# Shaping a nanobody against the CBM39 domain of a β-1,3-glucan-binding protein

A lysine, with its long hydrocarbon stem and charged tip, marks a loop beside the β-strands of the site examined here. The target is the CBM39 domain of the β-1,3-glucan-binding protein of Hyphantria cunea, and the binder is a nanobody. Every structure and binding outcome below comes from prediction, and none has been measured.

Target sequence: YQVPQVTVQALKPRGFKASIPDSPSVSLFVFQGNINRAISKSDIGTISGEILKAKDGRWTFEDPNVELKVGDVVNYYVVVVSNRGGYIKDNLSFTVSALED

Starting nanobody: QVQLQESGGGLVQAGGSLRLSCAASERLSSFLWMGWYRQAPGKEREFVATILQLGTTKYADSVKGRFTISRDNAKNTVYLQMNSLKPEDTAVYYCAALDLGSDYSELYWGQGTQVTVSS

Residues are numbered sequentially along each chain, without an antibody numbering scheme.

## Trial 1: L100I

L100I exchanges a CDR3 leucine for its isomer. The starting nanobody cannot be placed reliably on the target, so Leu100 has no assignable contacts. The mutant is predicted to bind better and becomes the best design so far. Ile100 packs against target Ser42, and its backbone hydrogen-bonds to target Lys41. Branching nearer the main chain may steady this part of CDR3.

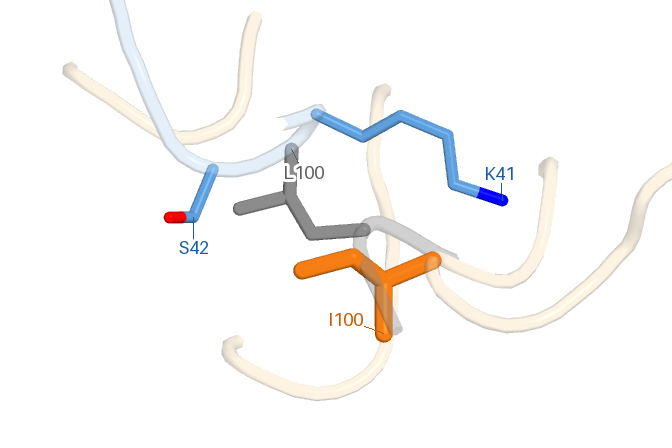
L100I beside target Lys41 and Ser42, with the old side chain in gray, the new one in orange and target residues in blue. The close-ups each come from a single predicted structure, whose polar contacts are dashed; the discussion ignores those that don't recur across predictions.

## Trial 2: L32E and I100Q

L32E and I100Q make two hydrophobic positions polar. Leu32 in CDR1 grazes target Lys41, Tyr77, Val79 and Ile88, while Ile100 meets target Lys41 and Ser42. Predicted binding is about the same, and neither mutation is kept. The variant has no dependable placement, so the tie says little about what either position tolerates.

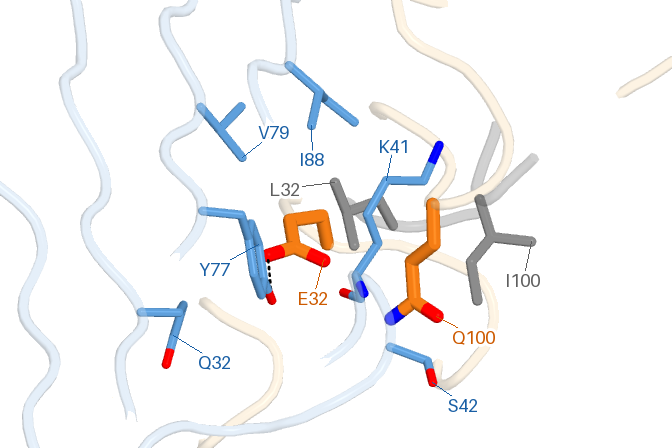
L32E and I100Q with target Gln32, Lys41, Ser42, Tyr77, Val79 and Ile88.

## Trial 3: E106N

E106N removes the charge from a CDR3 glutamate that only brushes target Gly86. Predicted binding is essentially unchanged, and Glu106 stays. Asn106 finds no lasting partner, although binder Leu32 settles against target Tyr77, Val79 and Ile88. The glutamate probably contributes little at this stage.

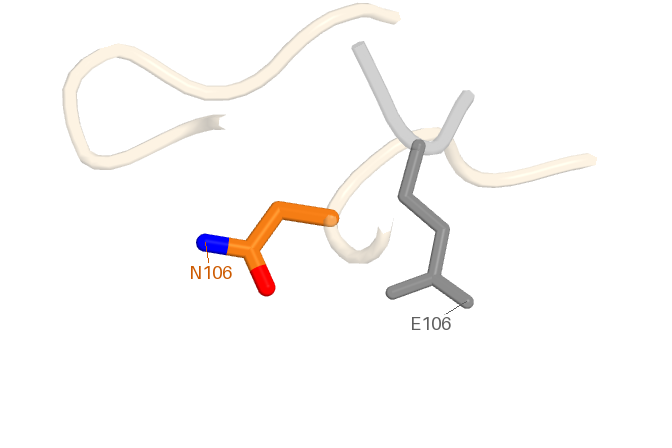
E106N, with the old binder laid onto the new pose and no target residue near enough to draw.

## Trial 4: Q53R and Y104S

Q53R replaces a CDR2 glutamine in light contact with target Ser42, and Y104S a CDR3 tyrosine that skims target Gly86. Together they are expected to enhance affinity, and both are carried forward. Arg53 hydrogen-bonds to the target backbone at Lys41 and Ser42 and lies against Ile44. Ser104 makes no stable contact, while binder Leu32 and Leu98 gain packing on target Ile88. Arginine's reach and hydrogen-bond donors plausibly suit the loop's carbonyls, but its effect cannot be separated from the loss of the tyrosine.

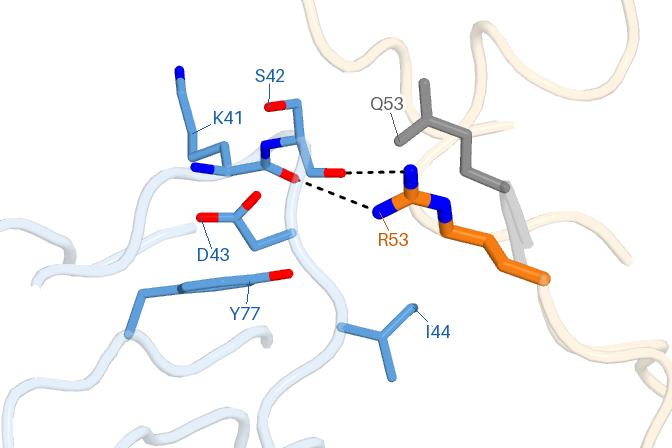
Q53R with target Lys41, Ser42, Asp43, Ile44 and Tyr77.

## Trial 5: L54I, G101S and L107G

This trial combines L54I in CDR2 with G101S and L107G in CDR3. Leu54 rests on target Ile44, Gly101 has no steady partner, and Leu107 covers target Gly85 and Gly86. Predicted binding is improved, and all three mutations are kept.

Ile54 reaches target Glu50 as well as Ile44, whereas Ser101 and Gly107 make only glancing contacts. Binder Trp33 now covers the two target glycines, joined at Gly85 by binder Tyr37. Binder Leu32 loses its packing on target Lys41 and Ile88, and binder Arg53 its bond to target Ser42. Removing the Leu107 side chain may let the aromatic residues approach, although no single mutation can be credited.

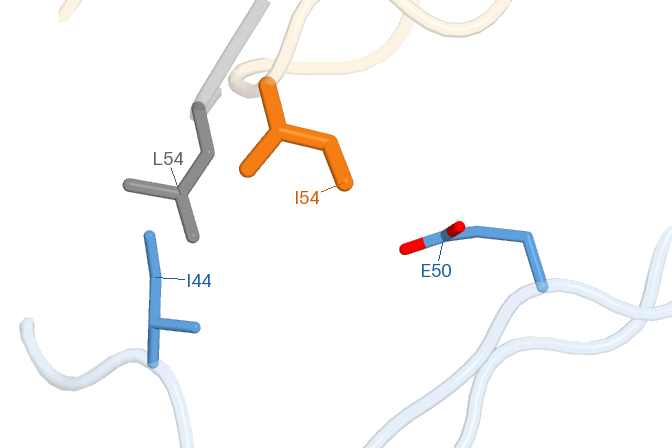
L54I with target Ile44 and Glu50.

## Trial 6: R53L and I54L

R53L and I54L put two leucines in CDR2. In the best design so far, Arg53 bonds to the target backbone at Lys41 and Asp43, and Ile54 contacts target Ile44 and Glu50. The pair is predicted to bind far worse and is discarded. Leu53 lies against target Ser42 and Leu54 against target Asp43 and Ile44, while binder Trp33 and Tyr37 leave the target glycines. A leucine side chain cannot replace arginine's hydrogen bonds, a likely cost, though the change at position 54 may add to it.

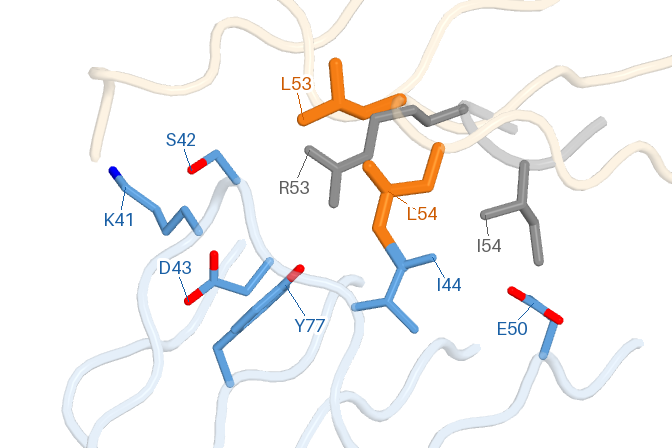
R53L and I54L with target Lys41 to Ile44, Glu50 and Tyr77.

## Trial 7: L32Y

L32Y enlarges the CDR1 leucine that now rests on target Tyr77. The mutation is predicted to impair binding and is dropped. Tyr32 keeps that packing, adds a hydrogen bond to Tyr77 and reaches target Val79. However, binder Trp33, Tyr37 and Leu52 lose contact with target Val81, Gly85 and Val30, respectively. The ring may gain its local contacts by shifting the rest of the interface.

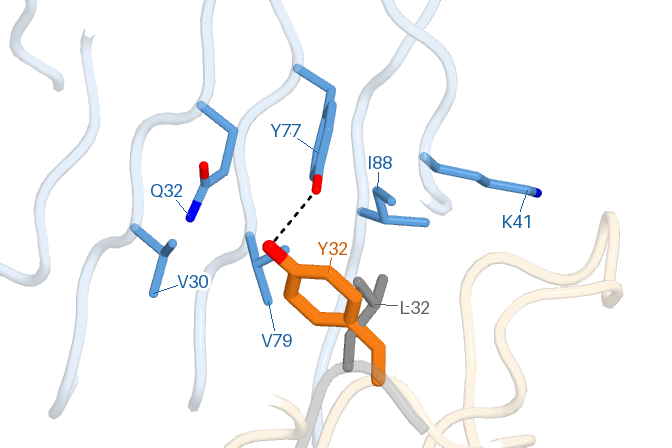
L32Y with target Val30, Gln32, Lys41, Tyr77, Val79 and Ile88.

## Trial 8: K58V and S101E

K58V shortens a CDR2 lysine that packs against target Ser27 and Leu52 and hydrogen-bonds to the backbone of both. S101E alters a serine at the fringe of target Lys41. The combination is expected to reduce affinity and is not retained. Val58 contacts target Leu28 and Leu52 without hydrogen bonds, and Glu101 forms no salt bridge with Lys41. The lost backbone bonds are a plausible cause, although the two mutations are confounded.

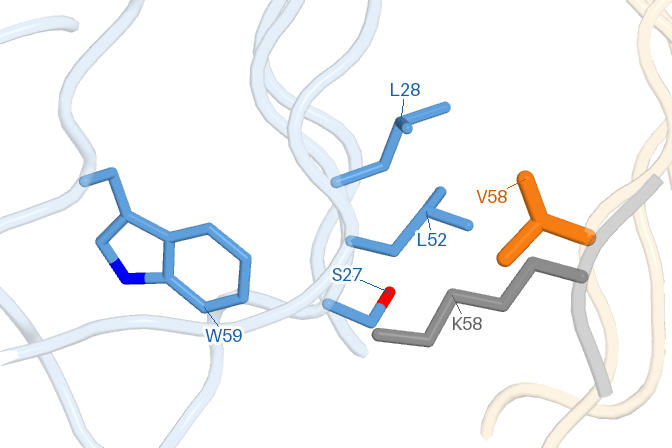
K58V with target Ser27, Leu28, Leu52 and Trp59.

## Trial 9: I100Y

I100Y introduces a ring where the CDR3 isoleucine lies against target Lys41 and Ser42. Predicted binding holds about level, so Ile100 remains. Tyr100 contacts the same two residues, and binder Arg53 regains its bond to the backbone of target Ser42. The position seems to have room for a larger side chain without rewarding it.

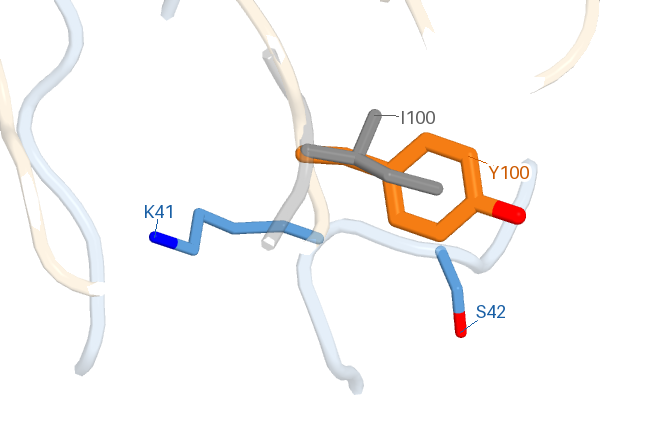
I100Y with target Lys41 and Ser42.

## Trial 10: L32M

L32M replaces the leucine on target Tyr77 with flexible, unbranched methionine. This variant is predicted to bind worse, and Leu32 stays. Met32 still meets Tyr77, but binder Leu52 leaves target Val30 and binder Lys58 no longer packs against target Ser27. Because binder Arg53 and Thr56 also gain hydrogen bonds, the contacts do not clearly explain the result.

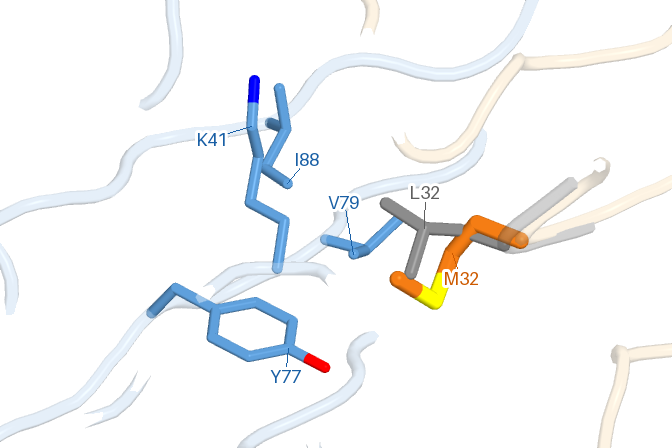
L32M with target Lys41, Tyr77, Val79 and Ile88.

## Trial 11: E106M

E106M substitutes a nonpolar chain for the CDR3 glutamate, which by now leans on target Tyr87. There is no appreciable change in predicted binding, and the mutation is not adopted. Met106 preserves the Tyr87 contact and forms a main-chain hydrogen bond with the backbone of target Gly86. Binder Trp109 gains contacts with target Asn83 and Arg84, while binder Tyr37, Leu52 and Lys58 lose some packing. The gains and losses may cancel, and the charge appears dispensable.

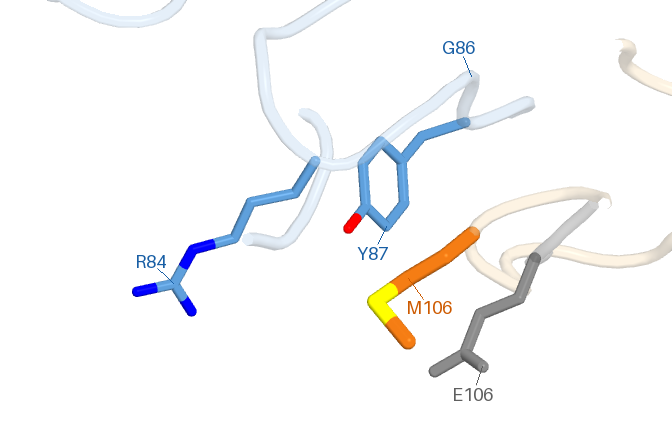
E106M with target Arg84, Gly86 and Tyr87.

## Trial 12: R53Q, I54L and E106Y

R53Q and I54L restore the starting CDR2 residues, and E106Y accompanies them. Beforehand, Arg53 bonds to the backbone of target Lys41 and Asp43, Ile54 meets target Ile44 and Glu50, and Glu106 meets target Tyr87. Predicted binding is reduced, and the set is rejected. Gln53 and Tyr106 only graze the target, and Leu54 keeps Ile44 alone. All three positions loosen, so any may contribute. Glutamine can donate hydrogen bonds but is perhaps too short to stand in for arginine.

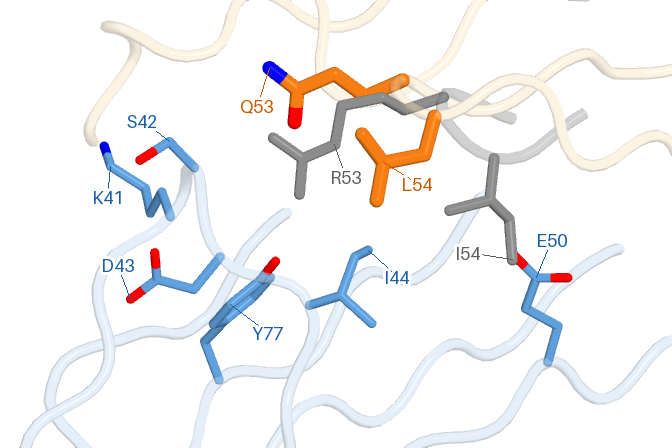
R53Q and I54L with target Lys41 to Ile44, Glu50 and Tyr77.

## Trial 13: I54W and S102D

I54W enlarges the residue on target Ile44 and Glu50, while S102D changes a CDR3 serine whose backbone bonds to target Lys41. The variant is predicted to bind about as well as the best design so far, which stands. Trp54 spreads over target Val30, Gln32 and Ile44. Asp102 loses the hydrogen bond, and binder Arg45 comes close to the like-charged target Arg84. Broader packing may offset these costs.

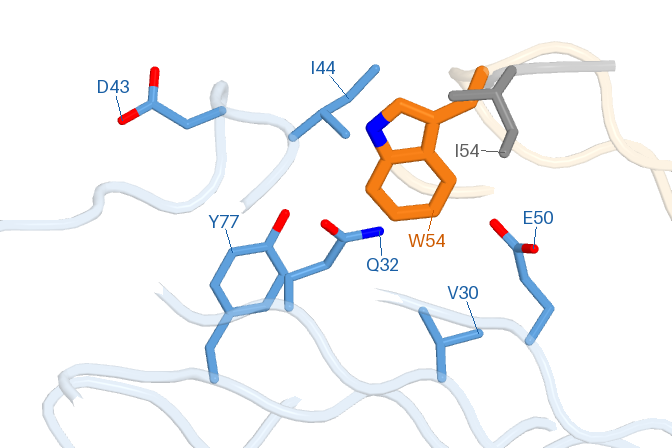
I54W with target Val30, Gln32, Asp43, Ile44, Glu50 and Tyr77.

## Trial 14: K58I

K58I changes only the lysine that bonds to the target backbone at Ser27 and Leu52. It is predicted to impair binding, and Lys58 is retained. Ile58 lies against target Leu28 and Leu52, as valine does in trial 8, and likewise makes neither bond. This single mutation supports the inference that hydrophobic contact cannot replace an amino group held within reach of the backbone carbonyls.

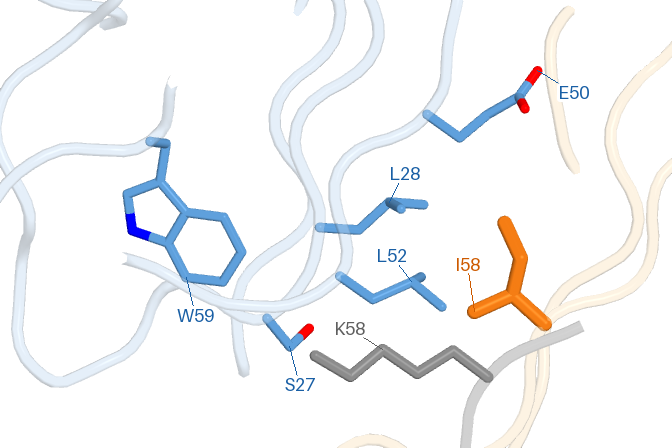
K58I with target Ser27, Leu28, Glu50, Leu52 and Trp59.

## Trial 15: S105V

S105V alters a CDR3 serine in marginal contact with target Gly86, Tyr87 and Ile88. Predicted binding is slightly reduced, so the serine stays. Val105 is no more engaged with those residues. Elsewhere, binder Trp33 leaves target Gly85 and Gly86, and binder Tyr37 changes hydrogen-bond partners. The small penalty may therefore be indirect.

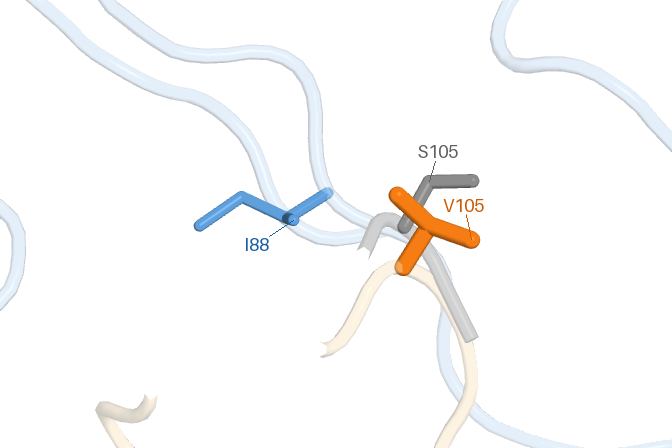
S105V with target Ile88.

## Trial 16: S102L

S102L replaces the serine whose main chain hydrogen-bonds to target Lys41. The mutation is expected to reduce affinity and is set aside. Leu102 lacks the bond and only skims target Lys41 and Ile88, although binder Asp103 gains a salt bridge to Lys41. Serine may favor a loop shape that presents the backbone to the target. Aspartate also loses this bond in trial 13, where the accompanying tryptophan could mask the cost.

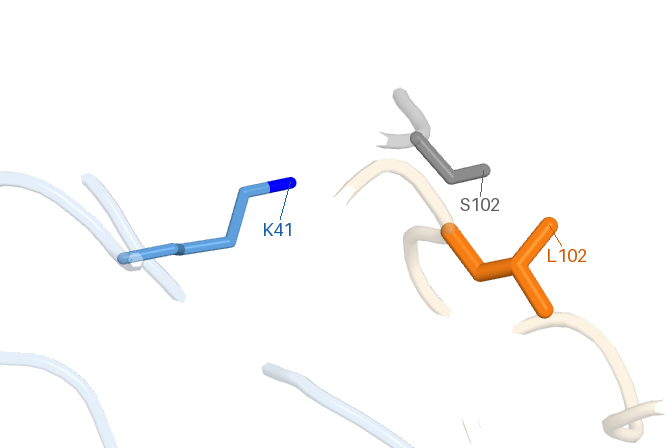
S102L with target Lys41.

## Trial 17: L32Y, L52N and I54Y

L32Y, L52N and I54Y change three aliphatic residues. Binder Leu32 rests on target Tyr77, binder Leu52 on target Leu28, Val30 and Glu50, and binder Ile54 on target Ile44 and Glu50. The variant is predicted to bind far worse and is discarded. No reliable arrangement of the complex emerges, so new contacts cannot be assigned. L32Y is already unfavorable alone, and a polar asparagine facing hydrophobic strand residues may compound it.

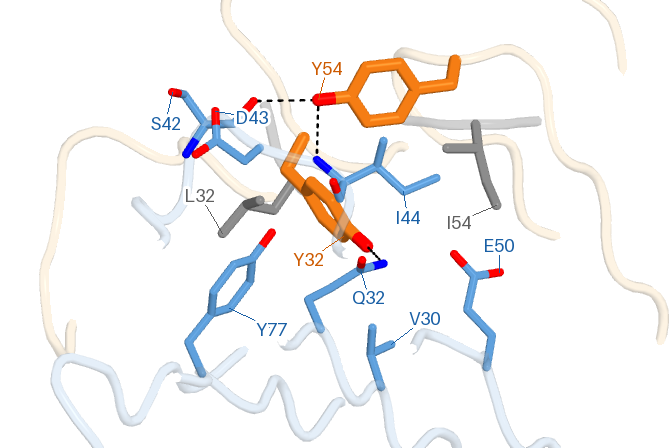
L32Y and I54Y with target Val30, Gln32, Ser42 to Ile44, Glu50 and Tyr77.

## Trial 18: L32M, K58H and S105Y

L32M, K58H and S105Y involve all three CDRs. Leu32 contacts target Tyr77, Lys58 bonds to target Ser27 and Leu52, and Ser105 brushes target Gly86 to Ile88. The combination is predicted to bind worse, and none of it is kept. Met32 packs against target Lys41, Tyr77, Val79 and Ile88, His58 against target Leu28, Glu50 and Leu52, and Tyr105 against target Gln2 and Tyr87. This wider packing apparently fails to compensate for the missing lysine bonds and the withdrawal of binder Leu52 from target Leu28 and Val30, though each mutation's share is unknown.

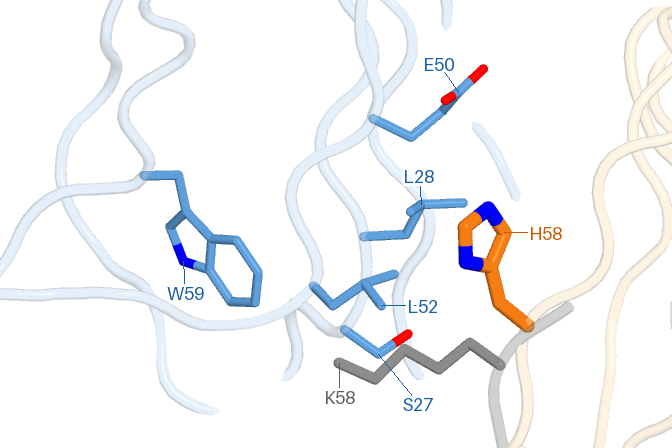
K58H with target Ser27, Leu28, Glu50, Leu52 and Trp59.

## Trial 19: W33A

W33A cuts back to a methyl group the CDR1 tryptophan that lies on target Val81, Gly85 and Gly86. Predicted binding is greatly improved, and the mutation is kept. Ala33 itself has no persistent contact. Instead, binder Thr50 takes up target Val81, and binder Thr56 packs against and hydrogen-bonds to target Glu50. Binder Tyr37 gives up its bond to the backbone of target Ser82, and binder Lys58 its packing on target Ser27. Despite its own contacts, the bulky indole may have kept CDR2 from seating well on the strands.

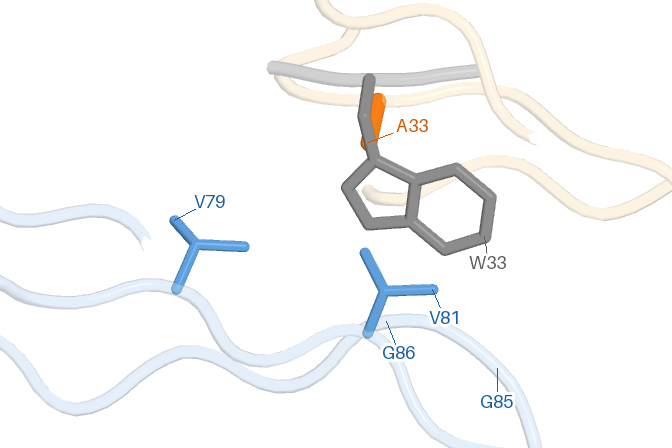
W33A with target Val79, Val81, Gly85 and Gly86.

## The resulting design

The best design overall is that of trial 19, which carries W33A, Q53R, L54I, L100I, G101S, Y104S and L107G. It is predicted to bind far better than the starting nanobody, and its interface is modelled with confidence.

Final nanobody: QVQLQESGGGLVQAGGSLRLSCAASERLSSFLAMGWYRQAPGKEREFVATILRIGTTKYADSVKGRFTISRDNAKNTVYLQMNSLKPEDTAVYYCAALDISSDSSEGYWGQGTQVTVSS

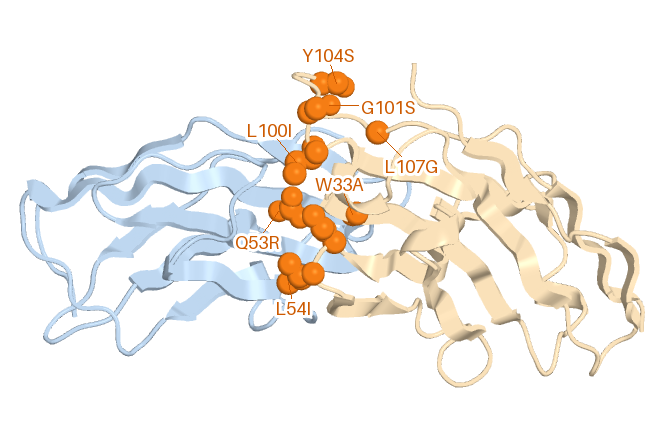
The whole final complex, with the target in pale blue, the binder in pale orange and side chains that differ from the start as orange spheres.

## What the target wants from a binder

The predictions favor a CDR2 that combines long hydrogen-bond donors with hydrophobic packing. Binder Lys58 bonds to the target backbone at Ser27 and Leu52, and binder Arg53 to that at Lys41. Every variant that replaces either is predicted to bind worse, although only position 58 is tested alone. Binder Leu52 covers target Leu28, Val30 and Glu50, and binder Ile54 covers target Ile44 and Glu50, with support from binder Thr50 and Thr56.

In CDR3, the predictions favor isoleucine or tyrosine at position 100 and serine at 102, both facing target Lys41. Binder Leu98 and the framework aromatics Tyr37, Phe47 and Trp109 line the target stretch from Val81 to Ile88, and binder position 106 accepts glutamate or methionine against target Tyr87. In CDR1, they favor leucine at 32 and a small residue, alanine, at 33.

The changes to avoid, on this computed evidence, are tyrosine or methionine at binder position 32, tryptophan at 33, leucine at 102, and shorter or nonpolar replacements at 53 and 58. A side chain that touches more of the target does not necessarily improve predicted binding, and removing one can help when its neighbors then fit better.